# A helical minibinder against Lipase 2

The binder covers a surface of Lipase 2 from Bacillota formed by the N-terminus and a loop and helical stretch much later in the chain. Hydrophobic side chains occupy the middle of this surface, with basic residues along one edge. The binder has 72 residues and presents its first and third helices to the site. All structures and outcomes here are computed, with a model's assessment of the interface standing in for measurement.

Target sequence: MKSFICEMFYKQRAAFEQSCASRGKEYPLPEDVFLQSDIFYDEKHVPAHRLDVYRPRGRDGEILPVIVNVHGGGLLIGNKEFNRPFCASLCEAGYLVFSIEYRLIPDCLFYDQLTDLHLALDFIRDHLTEYGGDISHIYACGDSGGACLLTYGIAMQRSTALAQAAGVTPSDLPVRALGLVSGMFYTNRLDQIGLFLPRYLYGRHYKKSAFAPYVSPEHPDIVTSLPPSLLITSDNDNLQSYTLNFEKALRRHQMPHKLINYPKDPRLTHAFSAFYPELPESREVIHHLIHFFEHTGEECKGGCVS

Starting binder: DEEEKLERLVELILDFIERIEENPGKFTREEVEEEMKKLLKIYKKHGLDPEMYEFFVQFLNGFYEEFLEARD

This is the structural model for those sequences.
Amino acid sequence: MKSFICEMFYKQRAAFEQSCASRGKEYPLPEDVFLQSDIFYDEKHVPAHRLDVYRPRGRDGEILPVIVNVHGGGLLIGNKEFNRPFCASLCEAGYLVFSIEYRLIPDCLFYDQLTDLHLALDFIRDHLTEYGGDISHIYACGDSGGACLLTYGIAMQRSTALAQAAGVTPSDLPVRALGLVSGMFYTNRLDQIGLFLPRYLYGRHYKKSAFAPYVSPEHPDIVTSLPPSLLITSDNDNLQSYTLNFEKALRRHQMPHKLINYPKDPRLTHAFSAFYPELPESREVIHHLIHFFEHTGEECKGGCVS
Amino acid sequence: DEEEKLERLVELILDFIERIEENPGKFTREEVEEEMKKLLKIYKKHGLDPEMYEFFVQFLNGFYEEFLEARD
């Protein structure tokens, strides 16, 4: 008998791809955006080890600030093409954008996804001059599961204990700030995510592993290791409580951050800026991210220097 | 506590599903139905969220349909 839970994940993936087909590869790029797609970021050419590069046209020779984008989908669905409108908008704002792909559960574990992220970050570091990126102004953003992956991936750049527990060698690419959109921050709550996903993210016996304390995203080794972070959610986001609770953890630890919470509106659902790029509020999310990144030094006043 | 009870129940559900998947021919329809009823009764006994109860009911019913197909 086939694994019931794995087949359920594959059905969710197929349904997502069907419902979102028009937002992917067929999205017409703005005329001022140049795209290089499906660049391998590892020597082995693992199919999921690909990224896309978005560069503003007519700015050849300029050194541009950089955004690394990590797509959502609960770590089990989605692809980099789903974020194409979002990435194109960031690029139109004057950013060199790298949008990464990564392996998905149940075909791998979360530790493999973290490894994929850091391989992509190493590729970006090693080729940044070639693409015209500014090493001093590198930022990252992600929605839903992508925000989860970024939170852990960037935290382990400063936490050796977290990196060792995950069995991951972090990249040294300096990420100055995060944009975390409708983040899937928690896998340990009493909900569908927290009850069924952990076994497939962390392995069957994860509660006995070195990673077990870190399943809580509020662990000090995670929270105190993050750069300035913009958190975005809405009253109609079914995962709003994840963002609100993670904001509280950042605040308790005096970590630099900002929260933008959109008021109740049936149009403003989970990760609406990725799903509904045409909404005025989705364009506002782009502007909030850019503003936050441009002013990172001004908002980086947490207790970590006290 | 309540959190520990729910986590233990989910472990029981996942372990139950795995046992059947490994060897579906070793279980009768009646045995599987009785175990599913026991698992749902444990959920209600703990007074857990009614919305999650409906999720577990639909989840286990979906599994039961796959079990029935595997016996054919």
């Amino acid at each position: 008998m086939k694994s019931f839970i794995c087949e359920m994940f594959y059905k969710q993936r197929a349904a997502f791809e069907q419902s979102c087909a028009s937002r992917g590869k067929e999205y017409p790029l703005p005329e001022d955006v140049f795209l290089q797609s499906d660049i391998f970021y590892d020597e082995k050419h693992v199919p999921a080890h690909r990224l896309d590069v978005y560069r503003p046209r007519g700015r050849d020779g300029e050194i541009l600030p950089v955004i690394v984008n990590v797509h959502g989908g609960g770590l089990l669905i989605g692809n980099k093409e789903f974020n194409r409108p979002f990435c194109a908008s960031l690029c139109e704002a004057g950013y060199l954008v790298f949008s990464i792909e990564y392996r998905l559960i149940p075909d791998c574990l979360f530790y493999d996804q973290l490894t994929d992220l850091h391989l992509a970050l190493d590729f970006i570091r090693d080729h940044l001059t070639e693409y015209g990126g500014d090493i001093s102004h590198i930022y990252a953003c992600g929605d839903s599961g992508g925000a989860c992956l970024l939170t852990y991936g960037i935290a382990m750049q400063r936490s050796t204990a977290l990196a060792q527990a995950a069995g991951v060698t972090p990249s040294d690419l300096p990420v100055r700030a995060l944009g975390l959109v409708s983040g899937m921050f928690y896998t340990n709550r009493l909900d569908q995510i927290g009850l069924f996903l952990p076994r497939y993210l962390y392995g069957r016996h994860y509660k006995k592993s070195a990673f077990a304390p870190y399943v809580s995203p509020e662990h000090p080794d995670i929270v105190t290791s993050l750069p300035p972070s913009l958190l975005i959610t809405s009253d109609n986001d079914n995962l709003q409580s994840y963002t609100l609770n993670f904001e509280k953890a950042l605040r308790r630890h005096q970590m630099p951050h900002k929260l933008i919470n959109y008021p109740k509106d049936p149009r403003l659902t989970h990760a609406f800026s990725a799903f509904y790029p045409e909404l005025p509020e989705s364009r506002e999310v782009i502007h909030h991210l850019i503003h936050f990144f441009e002013h990172t030094g001004e908002e980086c006043k947490g207790g970590c220097v006290s | 506590d309540e959190e520990e009870k729910l986590e233990r129940l989910v472990e029981l559900i996942l372990d139950f599903i795995e046992r059947i998947e490994e060897n579906p021919g070793k279980f009768t329809r009646e045995e599987v139905e009785e175990e599913m009823k026991k698992l749902l009764k444990i959920y209600k006994k703990h007074g857990l969220d009614p919305e999650m109860y409906e999720f577990f009911v639909q989840f286990l019913n979906g599994f039961y349909e796959e079990f029935l197909e595997a016996r054919d």

Each round is compared with the parent sequence, the best design up to that point. Substitutions are always in the binder, and target residues are identified as such.

## Round 1: E21A + M36G + F59I + D72S

With E21A + M36G + F59I + D72S, predicted affinity is far lower, and the model cannot place the binder reliably. In the parent, E21 lies against target M1 and S3 and hydrogen-bonds to the backbone of target F4, while F59 contacts target F4, I5, M8 and F196. M36 and D72 make no steady target contact, although glycine at 36 could destabilize helix 2. No single substitution can be blamed, and the parent stays.

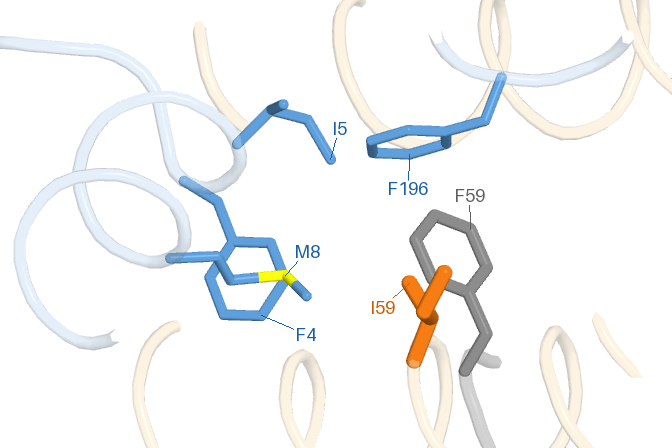
F59I beside target F4, I5, M8 and F196, with the old side chain gray, the new one orange and target residues blue. Dashes in these pictures mark polar contacts in a single prediction; the text goes by what most predictions agree on, which may be fewer bonds.

## Round 2: F63Y

F63Y is predicted to bind far more weakly. On helix 3, F63 rests against target M1 and F4, whereas tyrosine keeps only the latter. The added hydroxyl may be poorly accommodated in these nonpolar surroundings. Phenylalanine is retained.

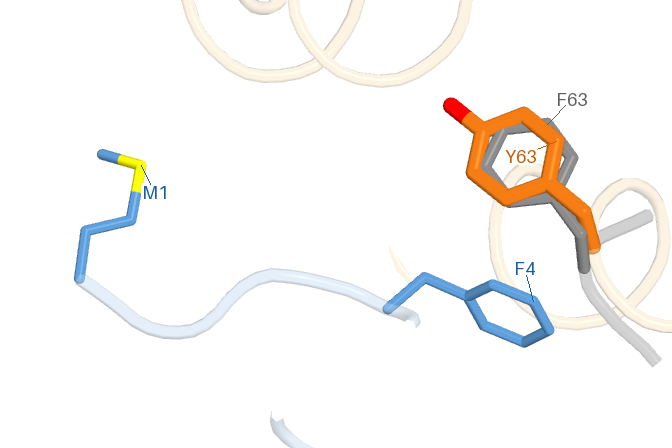
F63Y with target M1 and F4.

## Round 3: E66Y

Computed binding goes up with E66Y. The glutamate, on helix 3, touches only target F4. Tyrosine reaches target M1, K2 and F4 and hydrogen-bonds to the backbone of target K2, while binder F63 loses contact with target M1. A broad ring with a polar tip probably suits this spot, where nonpolar side chains adjoin accessible backbone. The variant becomes the parent sequence.

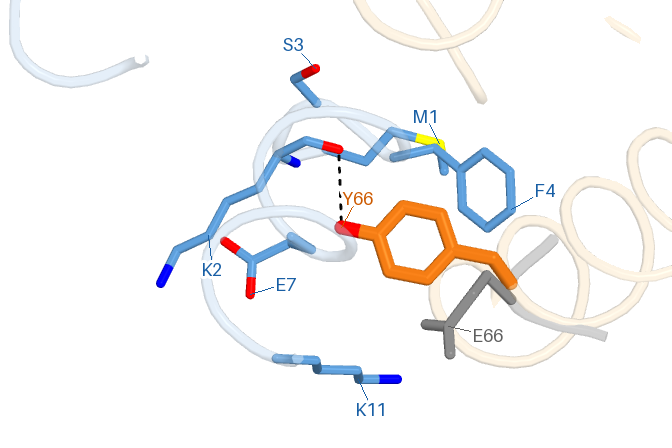
E66Y with target M1, K2, S3, F4, E7 and K11.

## Round 4: E22K + K38R + Q58N + F59I

E22K + K38R + Q58N + F59I leaves predicted affinity about the same. K22 puts a positive charge near target R204, which the glutamate only grazed. I59 keeps just target M8 from the phenylalanine's contacts, but binder I17 now reaches target F4 and F63 regains target M1. Binder E11 loses its salt bridge to target K207, and positions 38 and 58 remain off the interface. Gains and losses may cancel, and the parent is unchanged.

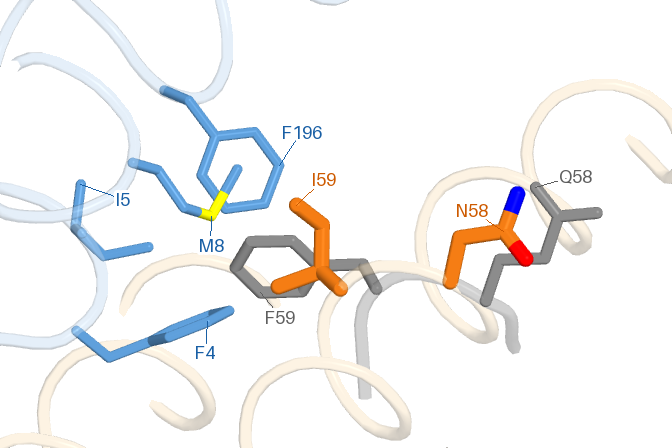
F59I and Q58N with target F4, I5, M8 and F196.

## Round 5: E3K + I17M + F59I + Y64L

The variant E3K + I17M + F59I + Y64L is predicted to bind more tightly. On helix 1, K3 preserves the contact with target L190 and adds a hydrogen bond to the backbone of target N188. M17 reaches target F4 and I5, where isoleucine had no steady contact. I59 again touches only target M8, so the flexible methionine may fill space that F59 vacates. Position 64 stays off the interface, and binder E11 loses its bridge to target K207. Their individual effects are unresolved, and all four substitutions are carried forward.

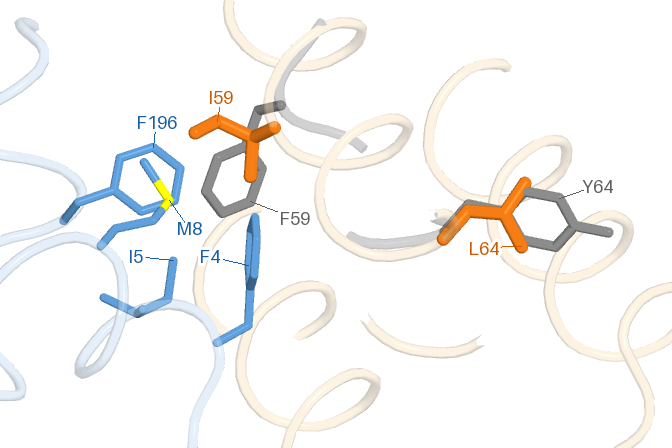
F59I and Y64L with target F4, I5, M8 and F196.

## Round 6: L6V

Computed binding is essentially unchanged by L6V. Both side chains meet target L190 and L195 from helix 1, which suggests that a smaller hydrophobic group suffices here. The parent keeps leucine.

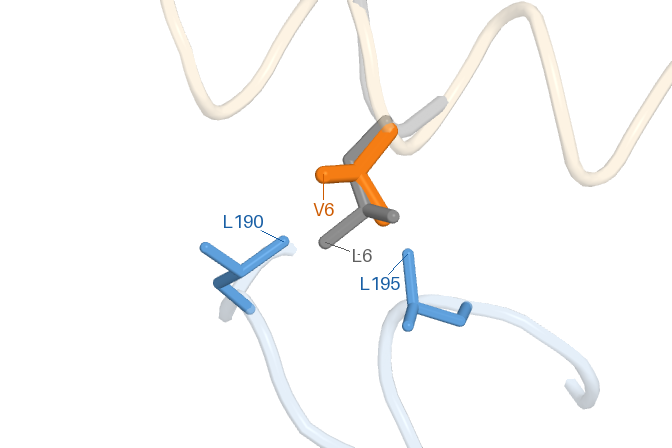
L6V with target L190 and L195.

## Round 7: F67N

F67N lowers predicted affinity. F67, near the end of helix 3, lies against target M1, while asparagine merely brushes target F4. Binder Y66 gains target S3, but E21 loses its backbone hydrogen bond with target M1, V10 loses target F196, and L14 loses target I5. The ring may help seat the target's N-terminus, and it is kept.

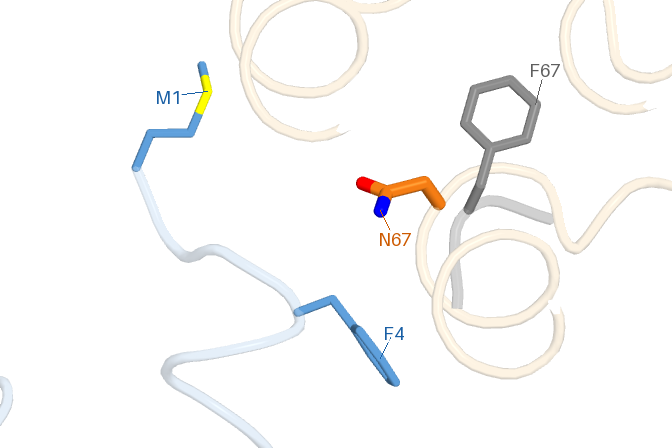
F67N with target M1 and F4.

## Round 8: L6M + E7D + E21D + P24H

With L6M + E7D + E21D + P24H, computed binding goes down sharply. M6 keeps the leucine's partners, and D7 preserves the salt bridge to target K207. The shorter D21 still hydrogen-bonds to the backbone of target F4 but gives up target M1 and S3. H24 loses the proline's contact with target M1, as binder Y66 and F67 lose theirs. Release of the target's N-terminus is a plausible cause, although no substitution is isolated. The set is discarded.

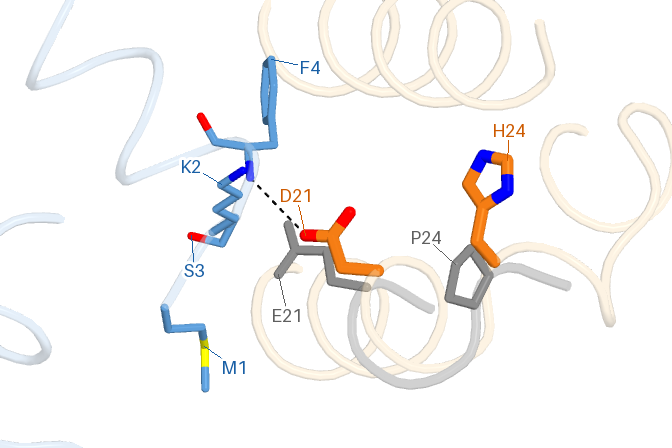
E21D and P24H with target M1, K2, S3 and F4.

## Round 9: F67Q

F67Q is predicted to bind much more weakly than the parent. Glutamine makes no steady target contact, and target M1 also parts from binder E21 and P24. Binder E11 regains its bridge to target K207, evidently without compensating. As with asparagine, a polar amide seems a poor replacement for the ring beside target M1, so F67 stays.

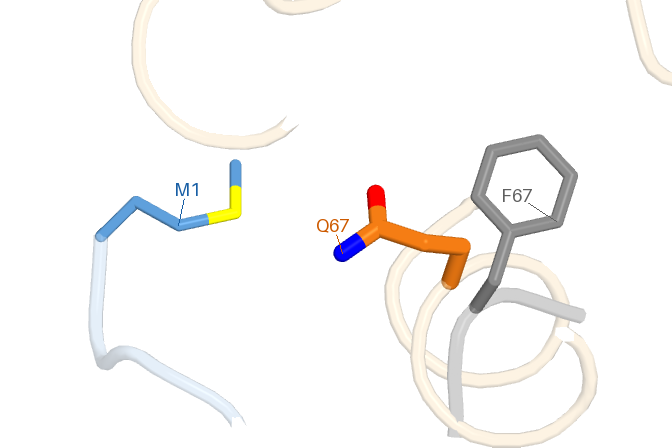
F67Q with target M1.

## Round 10: E11Q + E18K + F55M + F67L

Predicted affinity is far lower for E11Q + E18K + F55M + F67L, and no dependable binding arrangement emerges. In the parent, E11 pairs with target R199, and E18 with target R199 and R204. Neutralizing one acid and reversing the other's charge would be expected to disfavor this basic edge. The variant also removes the rings of F55, which lies on target Q192 and F196, and F67, beside target M1. These effects cannot be separated, and none of the substitutions is kept.

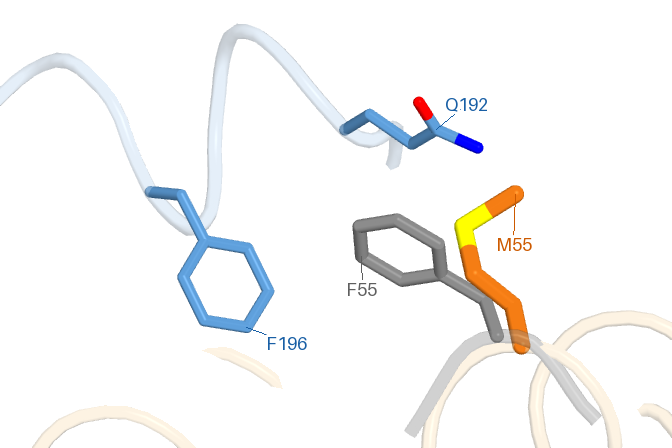
F55M with target Q192 and F196, the variant being laid onto the earlier design's pose.

## Round 11: E7D

E7D alone is predicted to bind more tightly. Aspartate maintains the salt bridge to target K207 and also packs against that lysine. Nearby, binder E2 gains target L190, and K3 trades its hydrogen bond to target N188 for packing against target N188 and R189. Binder L14 loses target F196, and P24 loses target M1. The shorter acid may let the start of helix 1 settle closer, and the decline in round 8 probably arose from the accompanying substitutions. D7 joins the parent sequence.

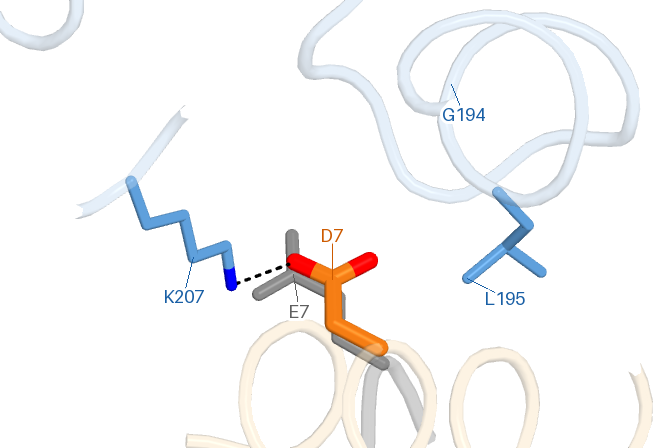
E7D with target G194, L195 and K207.

## Round 12: D49S

Computed binding goes down with D49S. Neither residue makes steady target contact from this loop before helix 3. Binder M52 loses target Q192, and L14 exchanges target Y200 for F196. An indirect effect on the start of helix 3 is possible, but the contacts do not establish a cause. D49 stays.

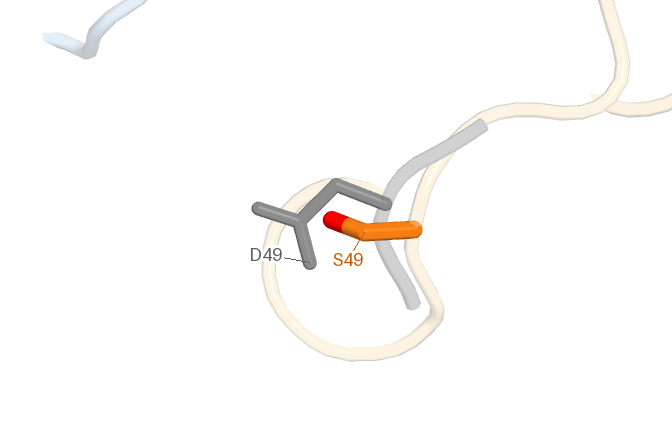
D49S, with no target residue close enough to be drawn.

## Round 13: I13L

I13L gives lower predicted affinity. Leucine reaches from helix 1 to target F196, where isoleucine had no steady contact. However, binder L14 loses target Y200 and F56 loses target L195, so the new contact may disturb the packing around it. Isoleucine is retained.

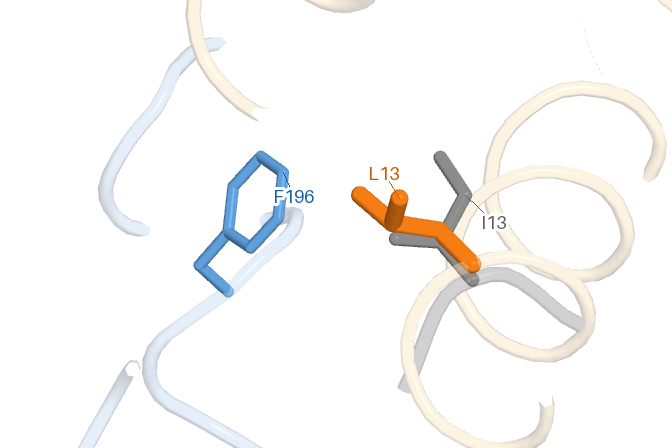
I13L with target F196.

## Round 14: M52N

The M52N variant is predicted to bind more weakly. From helix 3, methionine spans target D191, Q192 and L195, while asparagine holds none of them. Binder L14 again exchanges target Y200 for F196. A long nonpolar side chain probably suits this spot better than a short amide, and M52 is kept.

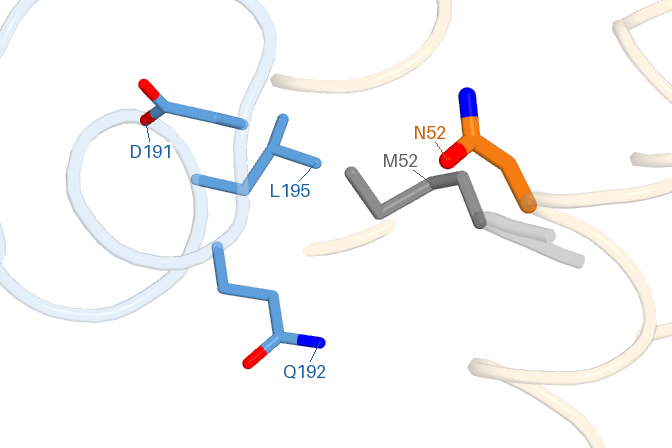
M52N with target D191, Q192 and L195.

## What the target favors

The best design is the parent sequence from round 11, carrying E3K + E7D + I17M + F59I + Y64L + E66Y. Its interface is modelled with confidence, and its predicted affinity is far higher than that of the starting binder.

Final binder: DEKEKLDRLVELILDFMERIEENPGKFTREEVEEEMKKLLKIYKKHGLDPEMYEFFVQILNGFLEYFLEARD

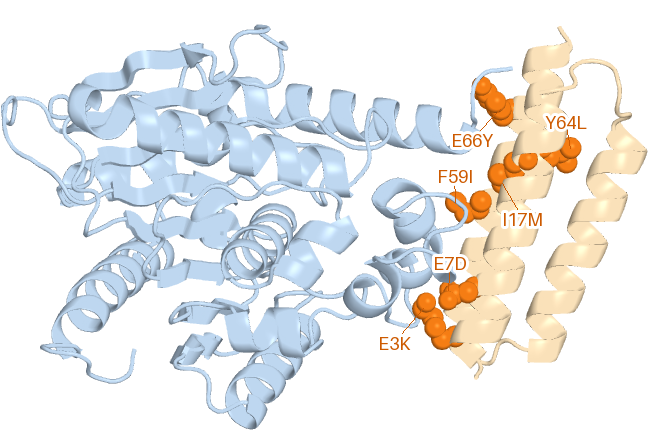
The final complex, with the target pale blue, the binder pale orange and side chains that differ from the start as orange spheres.

The predictions favor close coverage of the target's N-terminus. Binder Y66 and E21 combine packing with hydrogen bonds to the target backbone, while M17, I59 and F63 cover target F4, I5 and M8. Phenylalanine is preferred to tyrosine at 63 and to polar amides at 67, even though F67 has no steady target contact in the final model.

Around target L195, F196 and Y200, the modelled interface rests on hydrophobic binder residues V10, L14, M52, F55 and F56, of which only M52 is tested alone. The basic edge is met by acids: binder D15 and E18 pair with target R199 and R204, and aspartate is favored over glutamate at binder position 7, opposite target K207.

The predictions argue against a short polar residue at binder position 52, leucine at 13 and serine at 49. Shortening E21 or reversing the charge of E18 also looks risky, although both occur only in combination with other substitutions.